# Side-chain replacements in a minibinder for a bacterial coil containing protein

The target, a bacterial coil containing protein, offers a mostly helical surface where nonpolar patches lie among charged and polar side chains. A 94-residue minibinder covers it with its third and fourth helices and the loop between them.

Target sequence: MPHTLKEQEISMLRAEIEMLINERQGLLKTTGAAAVFIANLDSDALPEGTYEAAEMLSNCLNDLPEETLRDALEKVKAELAAGE

Starting binder: SERDEIRDLIRDLIRVLRRHLGDKMRGVVEELRDLKDEEDPEEMARRFSRIALAAYMPDQYLGGPFDPRDDEHVEIFLEVRRYSNRIASAIRRL

This is the structural model for those sequences.
Amino acid sequence: MPHTLKEQEISMLRAEIEMLINERQGLLKTTGAAAVFIANLDSDALPEGTYEAAEMLSNCLNDLPEETLRDALEKVKAELAAGE
Amino acid sequence: SERDEIRDLIRDLIRVLRRHLGDKMRGVVEELRDLKDEEDPEEMARRFSRIALAAYMPDQYLGGPFDPRDDEHVEIFLEVRRYSNRIASAIRRL
């Protein structure tokens, strides 16, 4: 197989990795916002029908690697600092 | 034993909650103490999930709302989460 085809495959994989990195940044921001939201919720004041979703979200957050959750919280910190 | 490990982890979580969050977590602490005597693993898991949700939801971190810009808030949040995850994992092994 010519080296040119390998170079084309590498270029396509790099473009895909770049898209995935960008998507990850957006997901981290969402994750961090969700973590702050859950940490500040009053369990006594949850709207009817939202308790199961809050529990599911909390469990999902708890399943994340600590480094991922820390990265997500840093995203929120950076966004809040930019808004100052 | 696995149950002894769970009891030890719960005691450690109680110490962390008292040290950093004080009396605001009294209800959560009492539920954690009672959980140590739960004999049904599935019920223990359900009860712990409910307790953990309550611990994440109070607006009482260090005398006010959780603020991700405050490094102390973040480190306490992550520490509590570490113990909670260890306990949940240990309960699943029962």

All structures and binding outcomes here are computed, not measured. Each trial makes one replacement in the template, the best binder so far, and only improvements are carried forward.

## Leu53→Thr

Say we engineer Leu53→Thr into the binder. Gain, loss, or no real change in binding?

Prediction: No real change. Leucine in helix 3 rests against target Tyr51, whereas threonine only grazes target Glu55 and Ser58. The tyrosine contact seems dispensable here.

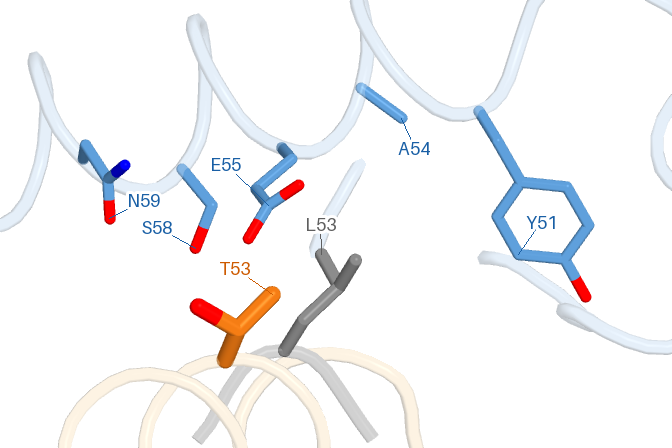
Leu53→Thr, with the old side chain gray, the new one orange, and target residues including Tyr51, Glu55 and Ser58 blue. In every panel, a dashed line is a polar contact in that particular model; the description keeps to bonds found in a majority of the models.

## Tyr56→Ile

What consequence does Tyr56→Ile have for binding?

Prediction: Binding becomes stronger, and this variant becomes the template. Tyrosine in helix 3 touches target Ile38 and Asn62, hydrogen-bonding to Asn62 and, backbone to backbone, to Ala39. Isoleucine has no lasting contact, though binder Phe66 now meets target Leu73. The smaller residue may let the binder settle differently, but the contacts alone do not explain the gain.

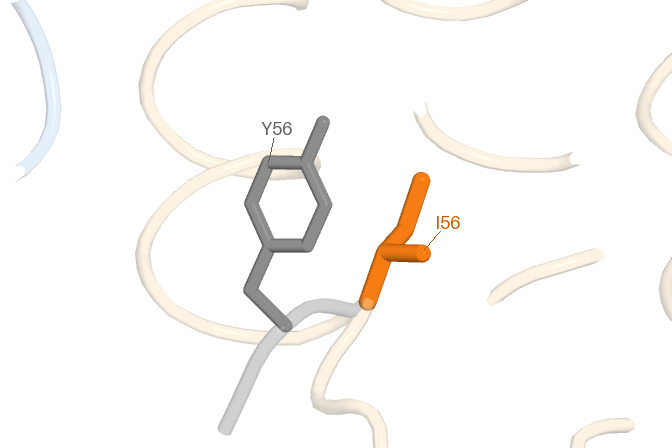
Tyr56→Ile, with the old binder superimposed on the new pose.

## Glu75→Val

How does Glu75→Val affect recognition of the target?

Prediction: Recognition looks essentially the same. Helix 4 gives up a salt bridge to target Arg70, valine finds no steady partner, and binder Leu53 leaves target Glu55. This ion pair apparently adds little.

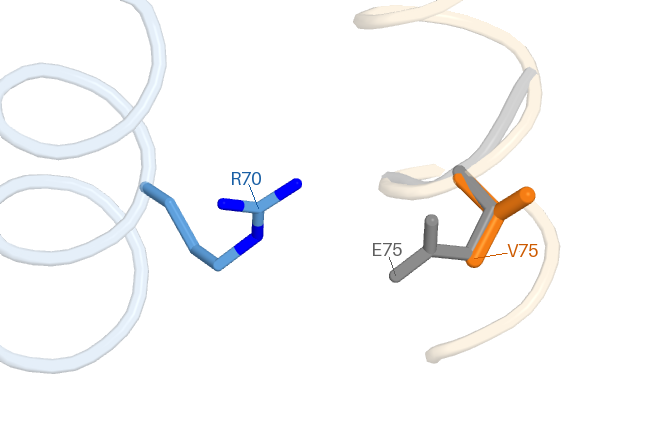
Glu75→Val beside target Arg70.

## Leu78→Gln

Compared with the template, does the Leu78→Gln version have improved binding?

Prediction: No, binding declines sharply. Leucine in helix 4 lies against target Glu66, Leu69 and Arg70. Glutamine keeps the first two and hydrogen-bonds to the Glu66 backbone, while binder Ser49 gains a hydrogen bond to target Glu55. These bonds probably cannot repay the cost of moving an amide from water onto a greasy patch.

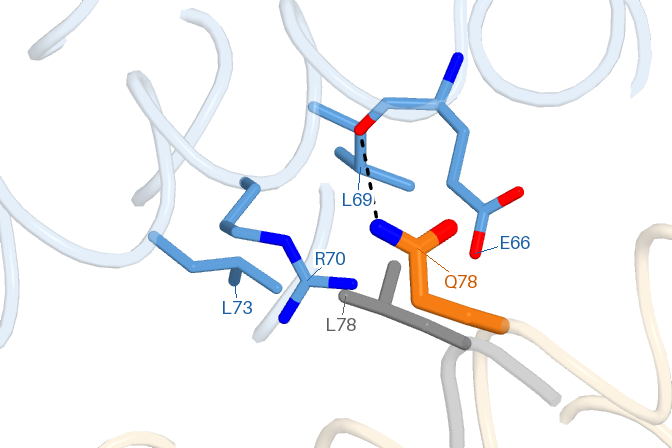
Leu78→Gln among target Glu66, Leu69, Arg70 and Leu73.

## Pro68→Tyr

Evaluate Pro68→Tyr: better binder, worse binder, or equivalent?

Prediction: A far worse binder. The loop proline sits on target Val36, and tyrosine also reaches Val76 and Lys77. However, binder Phe66, Arg69 and Phe77 lose their respective contacts with target Val36, Glu84 and Ala39. Proline restricts the backbone, so it may hold the loop in a shape its neighbours need.

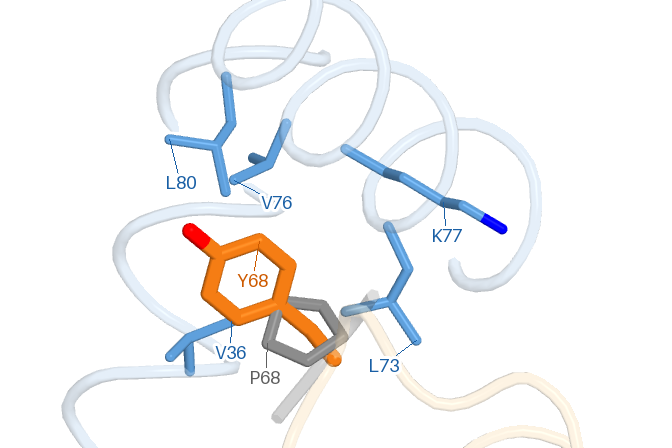
Pro68→Tyr with target Val36, Val76 and Lys77.

## Arg69→Trp

With Arg69→Trp, does the binder become less sticky toward the target?

Prediction: Yes, much less sticky. The loop arginine lies along target Leu80 and forms a salt bridge with Glu84. Tryptophan touches target Lys77 and Ala81 instead, apparently a poor exchange for combined packing and charge pairing.

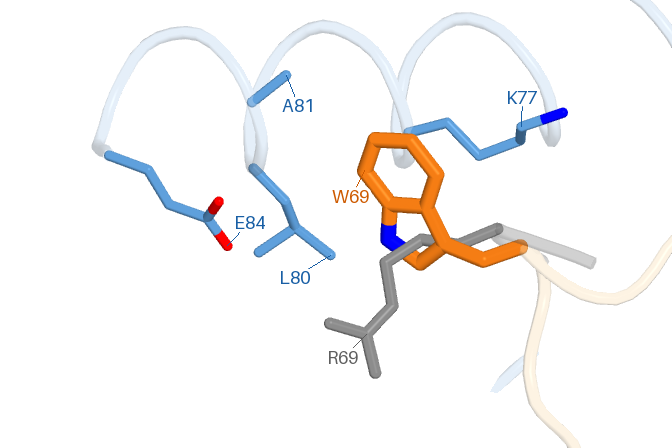
Arg69→Trp with target Lys77, Leu80, Ala81 and Glu84.

## Arg82→Lys

Suppose we introduce Arg82→Lys. Gain, loss, or no real change in binding?

Prediction: A large loss. Arginine in helix 4 forms a salt bridge with target Glu66. Lysine keeps the charge but holds no steady contact, and binder Phe77 loses target Ala39. Arginine's longer reach and broad, hydrogen-bonding tip probably matter here.

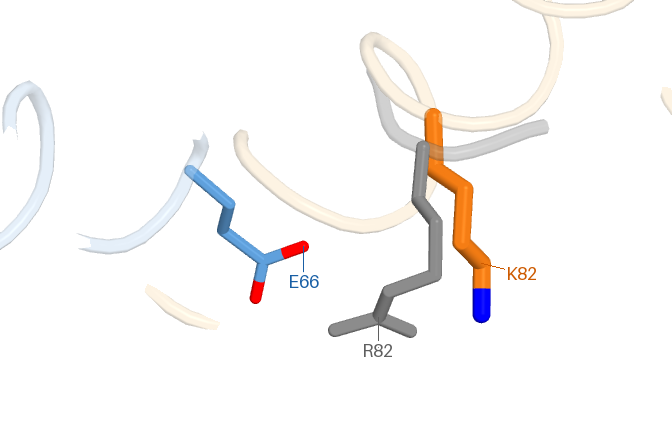
Arg82→Lys beside target Glu66.

## Arg69→Tyr

What does Arg69→Tyr do to binding?

Prediction: Binding becomes much weaker. Tyrosine keeps the loop's contact with target Leu80, and it touches Lys77 and Ala81 and hydrogen-bonds to their backbones. Like tryptophan, it forfeits the salt bridge to target Glu84, which points to the charge pair as the important feature.

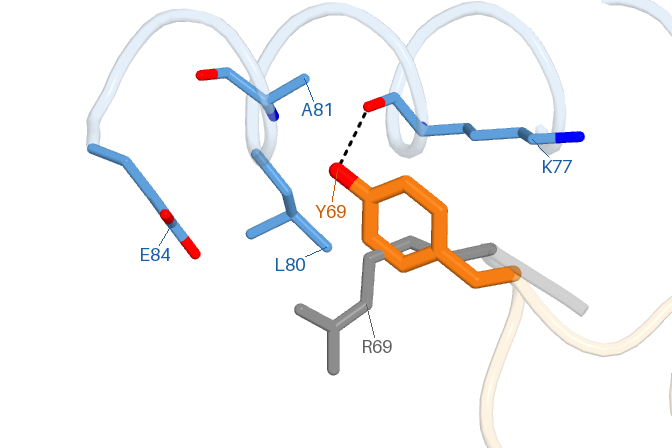
Arg69→Tyr with target Lys77, Leu80, Ala81 and Glu84.

## Pro65→Ile

Could you explain the effect of Pro65→Ile on target recognition?

Prediction: Recognition suffers. Either residue at this loop position only brushes target Asn40, so the contacts offer no explanation. A loss of loop stiffness is one possibility.

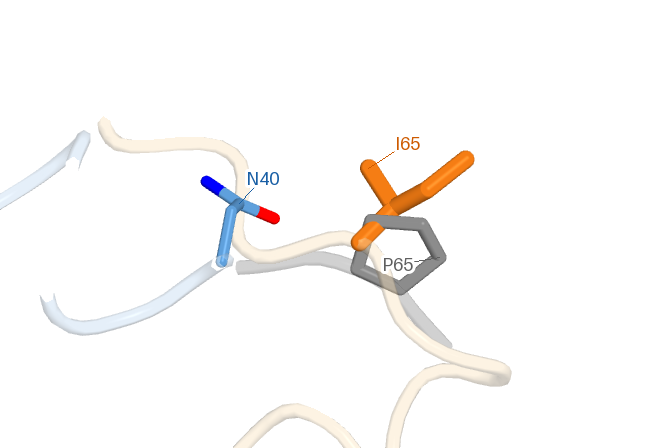
Pro65→Ile near target Asn40.

## Asp71→Glu

Does the Asp71→Glu version bind better than the template?

Prediction: No, binding declines. Aspartate in helix 4 makes a salt bridge with target Lys77, which glutamate hardly contacts. Although binder Arg82 gains packing against target Glu66, the extra methylene seems to put the charge out of position.

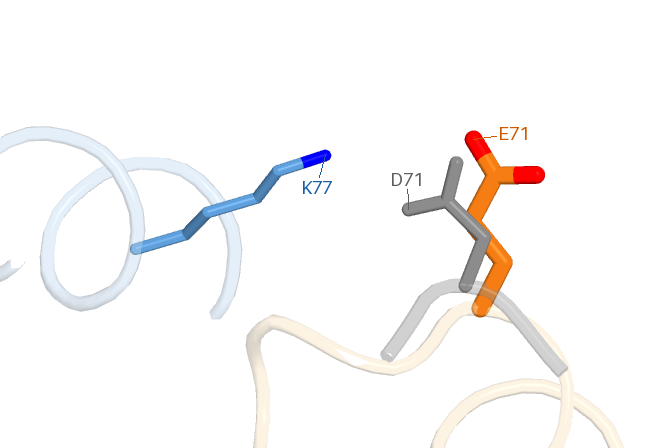
Asp71→Glu beside target Lys77.

## Pro58→Leu

Does Pro58→Leu make a better, worse or equivalent binder?

Prediction: A better binder, so Leu58 joins Ile56 in the template. The loop proline simply rests on target Ala39, whereas leucine forms a backbone-to-backbone hydrogen bond with it, plausibly using the amide hydrogen that proline lacks. Binder Ser49 also gains a hydrogen bond to target Asn59, and binder Leu53 meets target Ile38 and Ala54, while binder Phe66 leaves target Leu73.

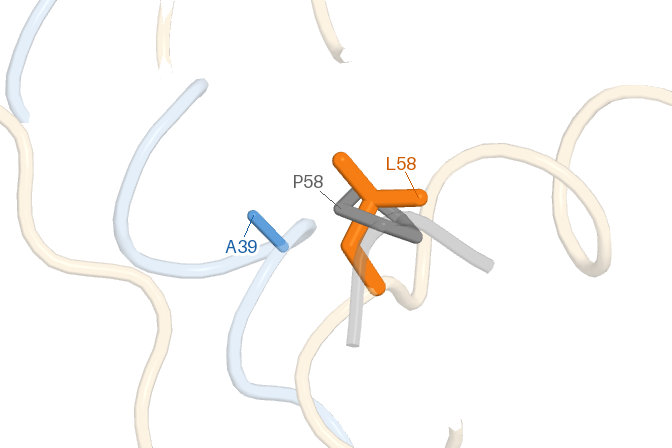
Pro58→Leu beside target Ala39.

## Ser84→Gln

Is the Ser84→Gln variant less sticky toward the target?

Prediction: No, about equally sticky. Serine in helix 4 skims target Asn62, and glutamine settles against it. The fuller contact brings no evident benefit.

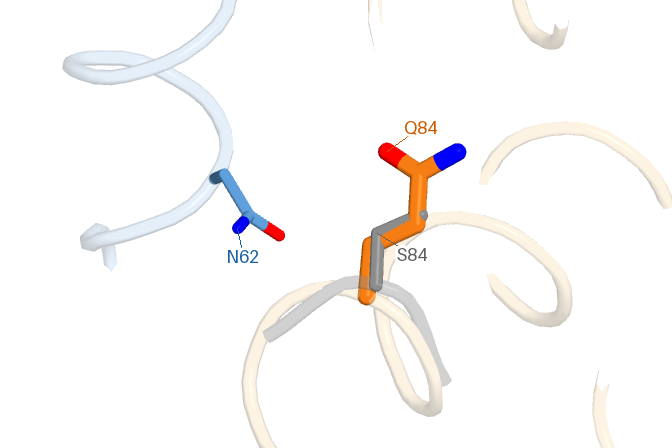
Ser84→Gln beside target Asn62.

## Leu78→Trp

Say we build in Leu78→Trp. Gain, loss, or no real change in binding?

Prediction: No real change. Tryptophan keeps leucine's current contacts with target Leu69, Arg70 and Leu73 and adds Glu66. Binder Phe77, Arg81 and Ser84 gain contacts, but binder Ile56 loses target Ile38 and Ser58, and binder Glu75 loses its salt bridge. These shifts may cancel. Set beside glutamine, tryptophan suggests that nonpolar character matters more here than size.

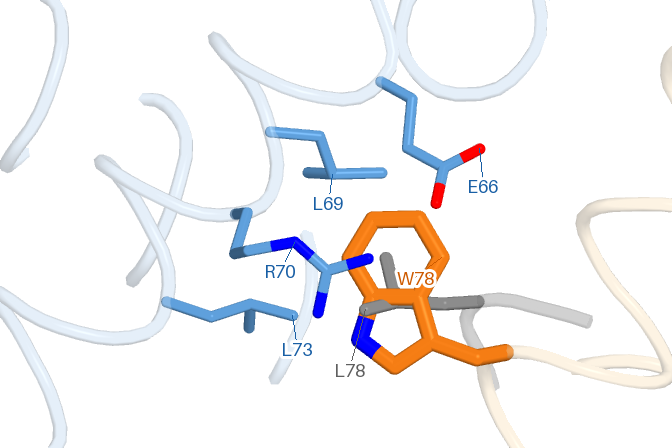
Leu78→Trp among target Glu66, Leu69, Arg70 and Leu73.

## Arg92→Lys

What consequence does Arg92→Lys have for binding?

Prediction: Essentially none. Arginine, late in helix 4, forms a salt bridge with target Asp63, which lysine scarcely reaches. This pair seems to contribute little, perhaps because water competes for it.

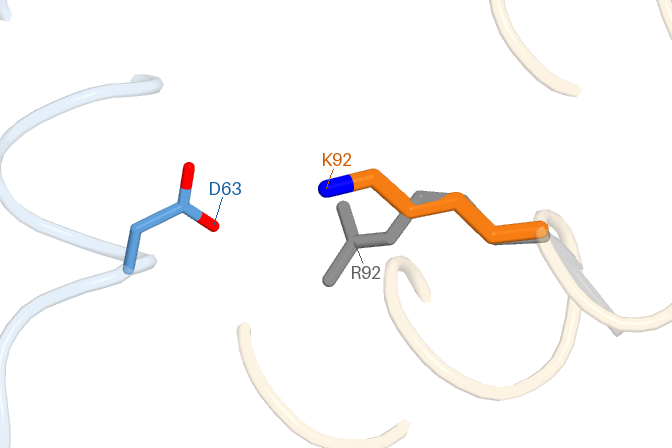
Arg92→Lys near target Asp63.

## Phe77→Met

What effect does Phe77→Met have on how well the binder recognises the target?

Prediction: Recognition looks much the same. Phenylalanine in helix 4 contacts target Ala35, Ala39 and Leu69, while methionine contacts Ala35 and Leu73. Binder Leu78 loses target Leu73, and binder Arg82 no longer sits near the like charge of target Arg70. Another sizeable nonpolar residue appears to serve equally well.

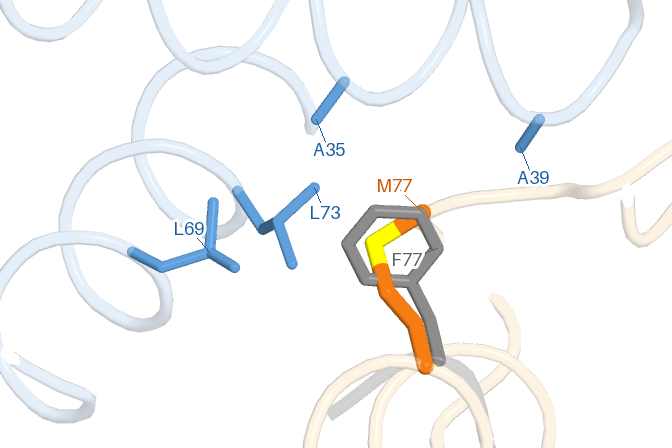
Phe77→Met among target Ala35, Ala39, Leu69 and Leu73.

## Gln60→Arg

Does Gln60→Arg improve binding over the template?

Prediction: No, binding is on a par. The loop glutamine touches target Asp42, and arginine forms salt bridges with Asp42 and Asp44. The cost of stripping water from these charges may offset their attraction.

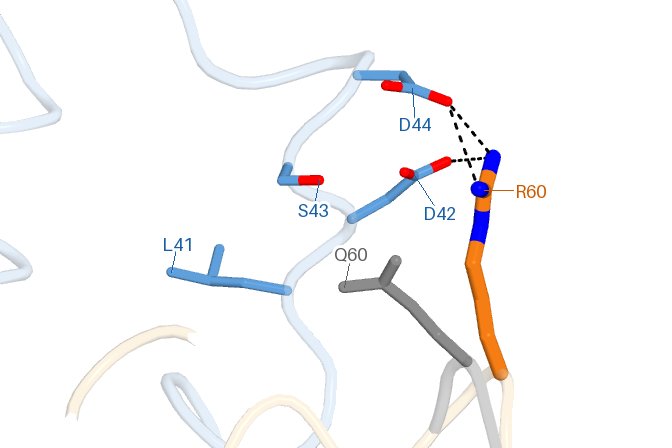
Gln60→Arg with target Asp42 and Asp44.

## Pro68→Asp

Evaluate Pro68→Asp: better binder, worse binder, or equivalent?

Prediction: A far worse binder. In this template, proline nestles against target Val36 and Leu80. The aspartate variant cannot be placed reliably on the target, so its contacts are unknown. Together with the tyrosine result, this suggests a need for proline's compact, rigid, nonpolar ring.

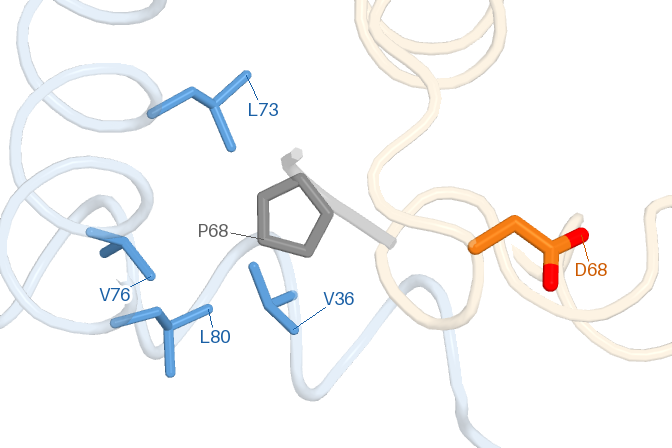
Pro68→Asp superimposed on the template's pose, with target Val36, Leu73, Val76 and Leu80.

## Arg81→His

With Arg81→His, does the binder become less sticky?

Prediction: No, it becomes stickier, and His81 enters the template. Arginine in helix 4 contacts target Leu61, Asn62 and Leu69 and hydrogen-bonds to the backbones of Asn62 and Leu64. Histidine keeps the Leu64 bond and lies against target Asn62, Glu66 and Leu69. The backbones of binder Ser84 and Asn85 gain hydrogen bonds to target Asn62, and binder Arg82 presses against target Glu66, though binder Ile56 leaves target Ser58. The shorter side chain may let the helix sit closer.

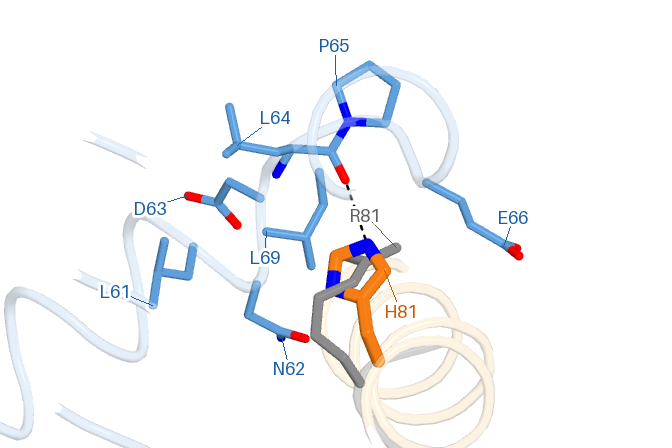
Arg81→His with target Leu61, Asn62, Leu64, Glu66 and Leu69.

## Tyr56→Ile/Pro58→Leu/Arg81→His

The best design overall carries these three replacements. It is predicted to bind far better than the start, and its interface is modelled with confidence.

Final binder: SERDEIRDLIRDLIRVLRRHLGDKMRGVVEELRDLKDEEDPEEMARRFSRIALAAIMLDQYLGGPFDPRDDEHVEIFLEVHRYSNRIASAIRRL

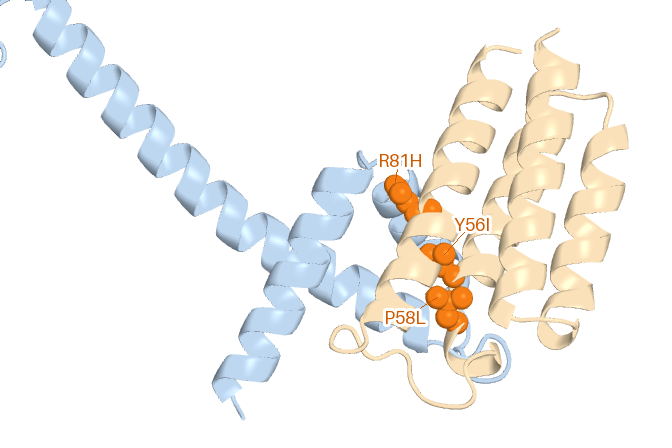
The whole final complex, with the target pale blue, the binder pale orange and the side chains that differ from the start as orange spheres.

## What does this target want from a binder?

The predictions favor nonpolar side chains facing target Ala35, Leu69 and Leu73: phenylalanine or methionine at binder position 77, and leucine or tryptophan at 78. They also favor three precise charge pairs, from binder Arg69, Asp71 and Arg82 to target Glu84, Lys77 and Glu66 respectively. Salt bridges from binder positions 60, 75 and 92 appear optional.

In the binder's loop, the predictions prefer proline at 65 and especially 68, but leucine at 58, where the backbone can bond to target Ala39. On its helices, the smaller Ile56 and His81 outrank tyrosine and arginine.

The binder replacements predicted to cost most, and so to avoid, are glutamine at 78, aromatics at 69, tyrosine or aspartate at 68, and lysine at 82. Even swaps that keep the charge are disfavored at 71 and 82, where reach and shape seem to matter too.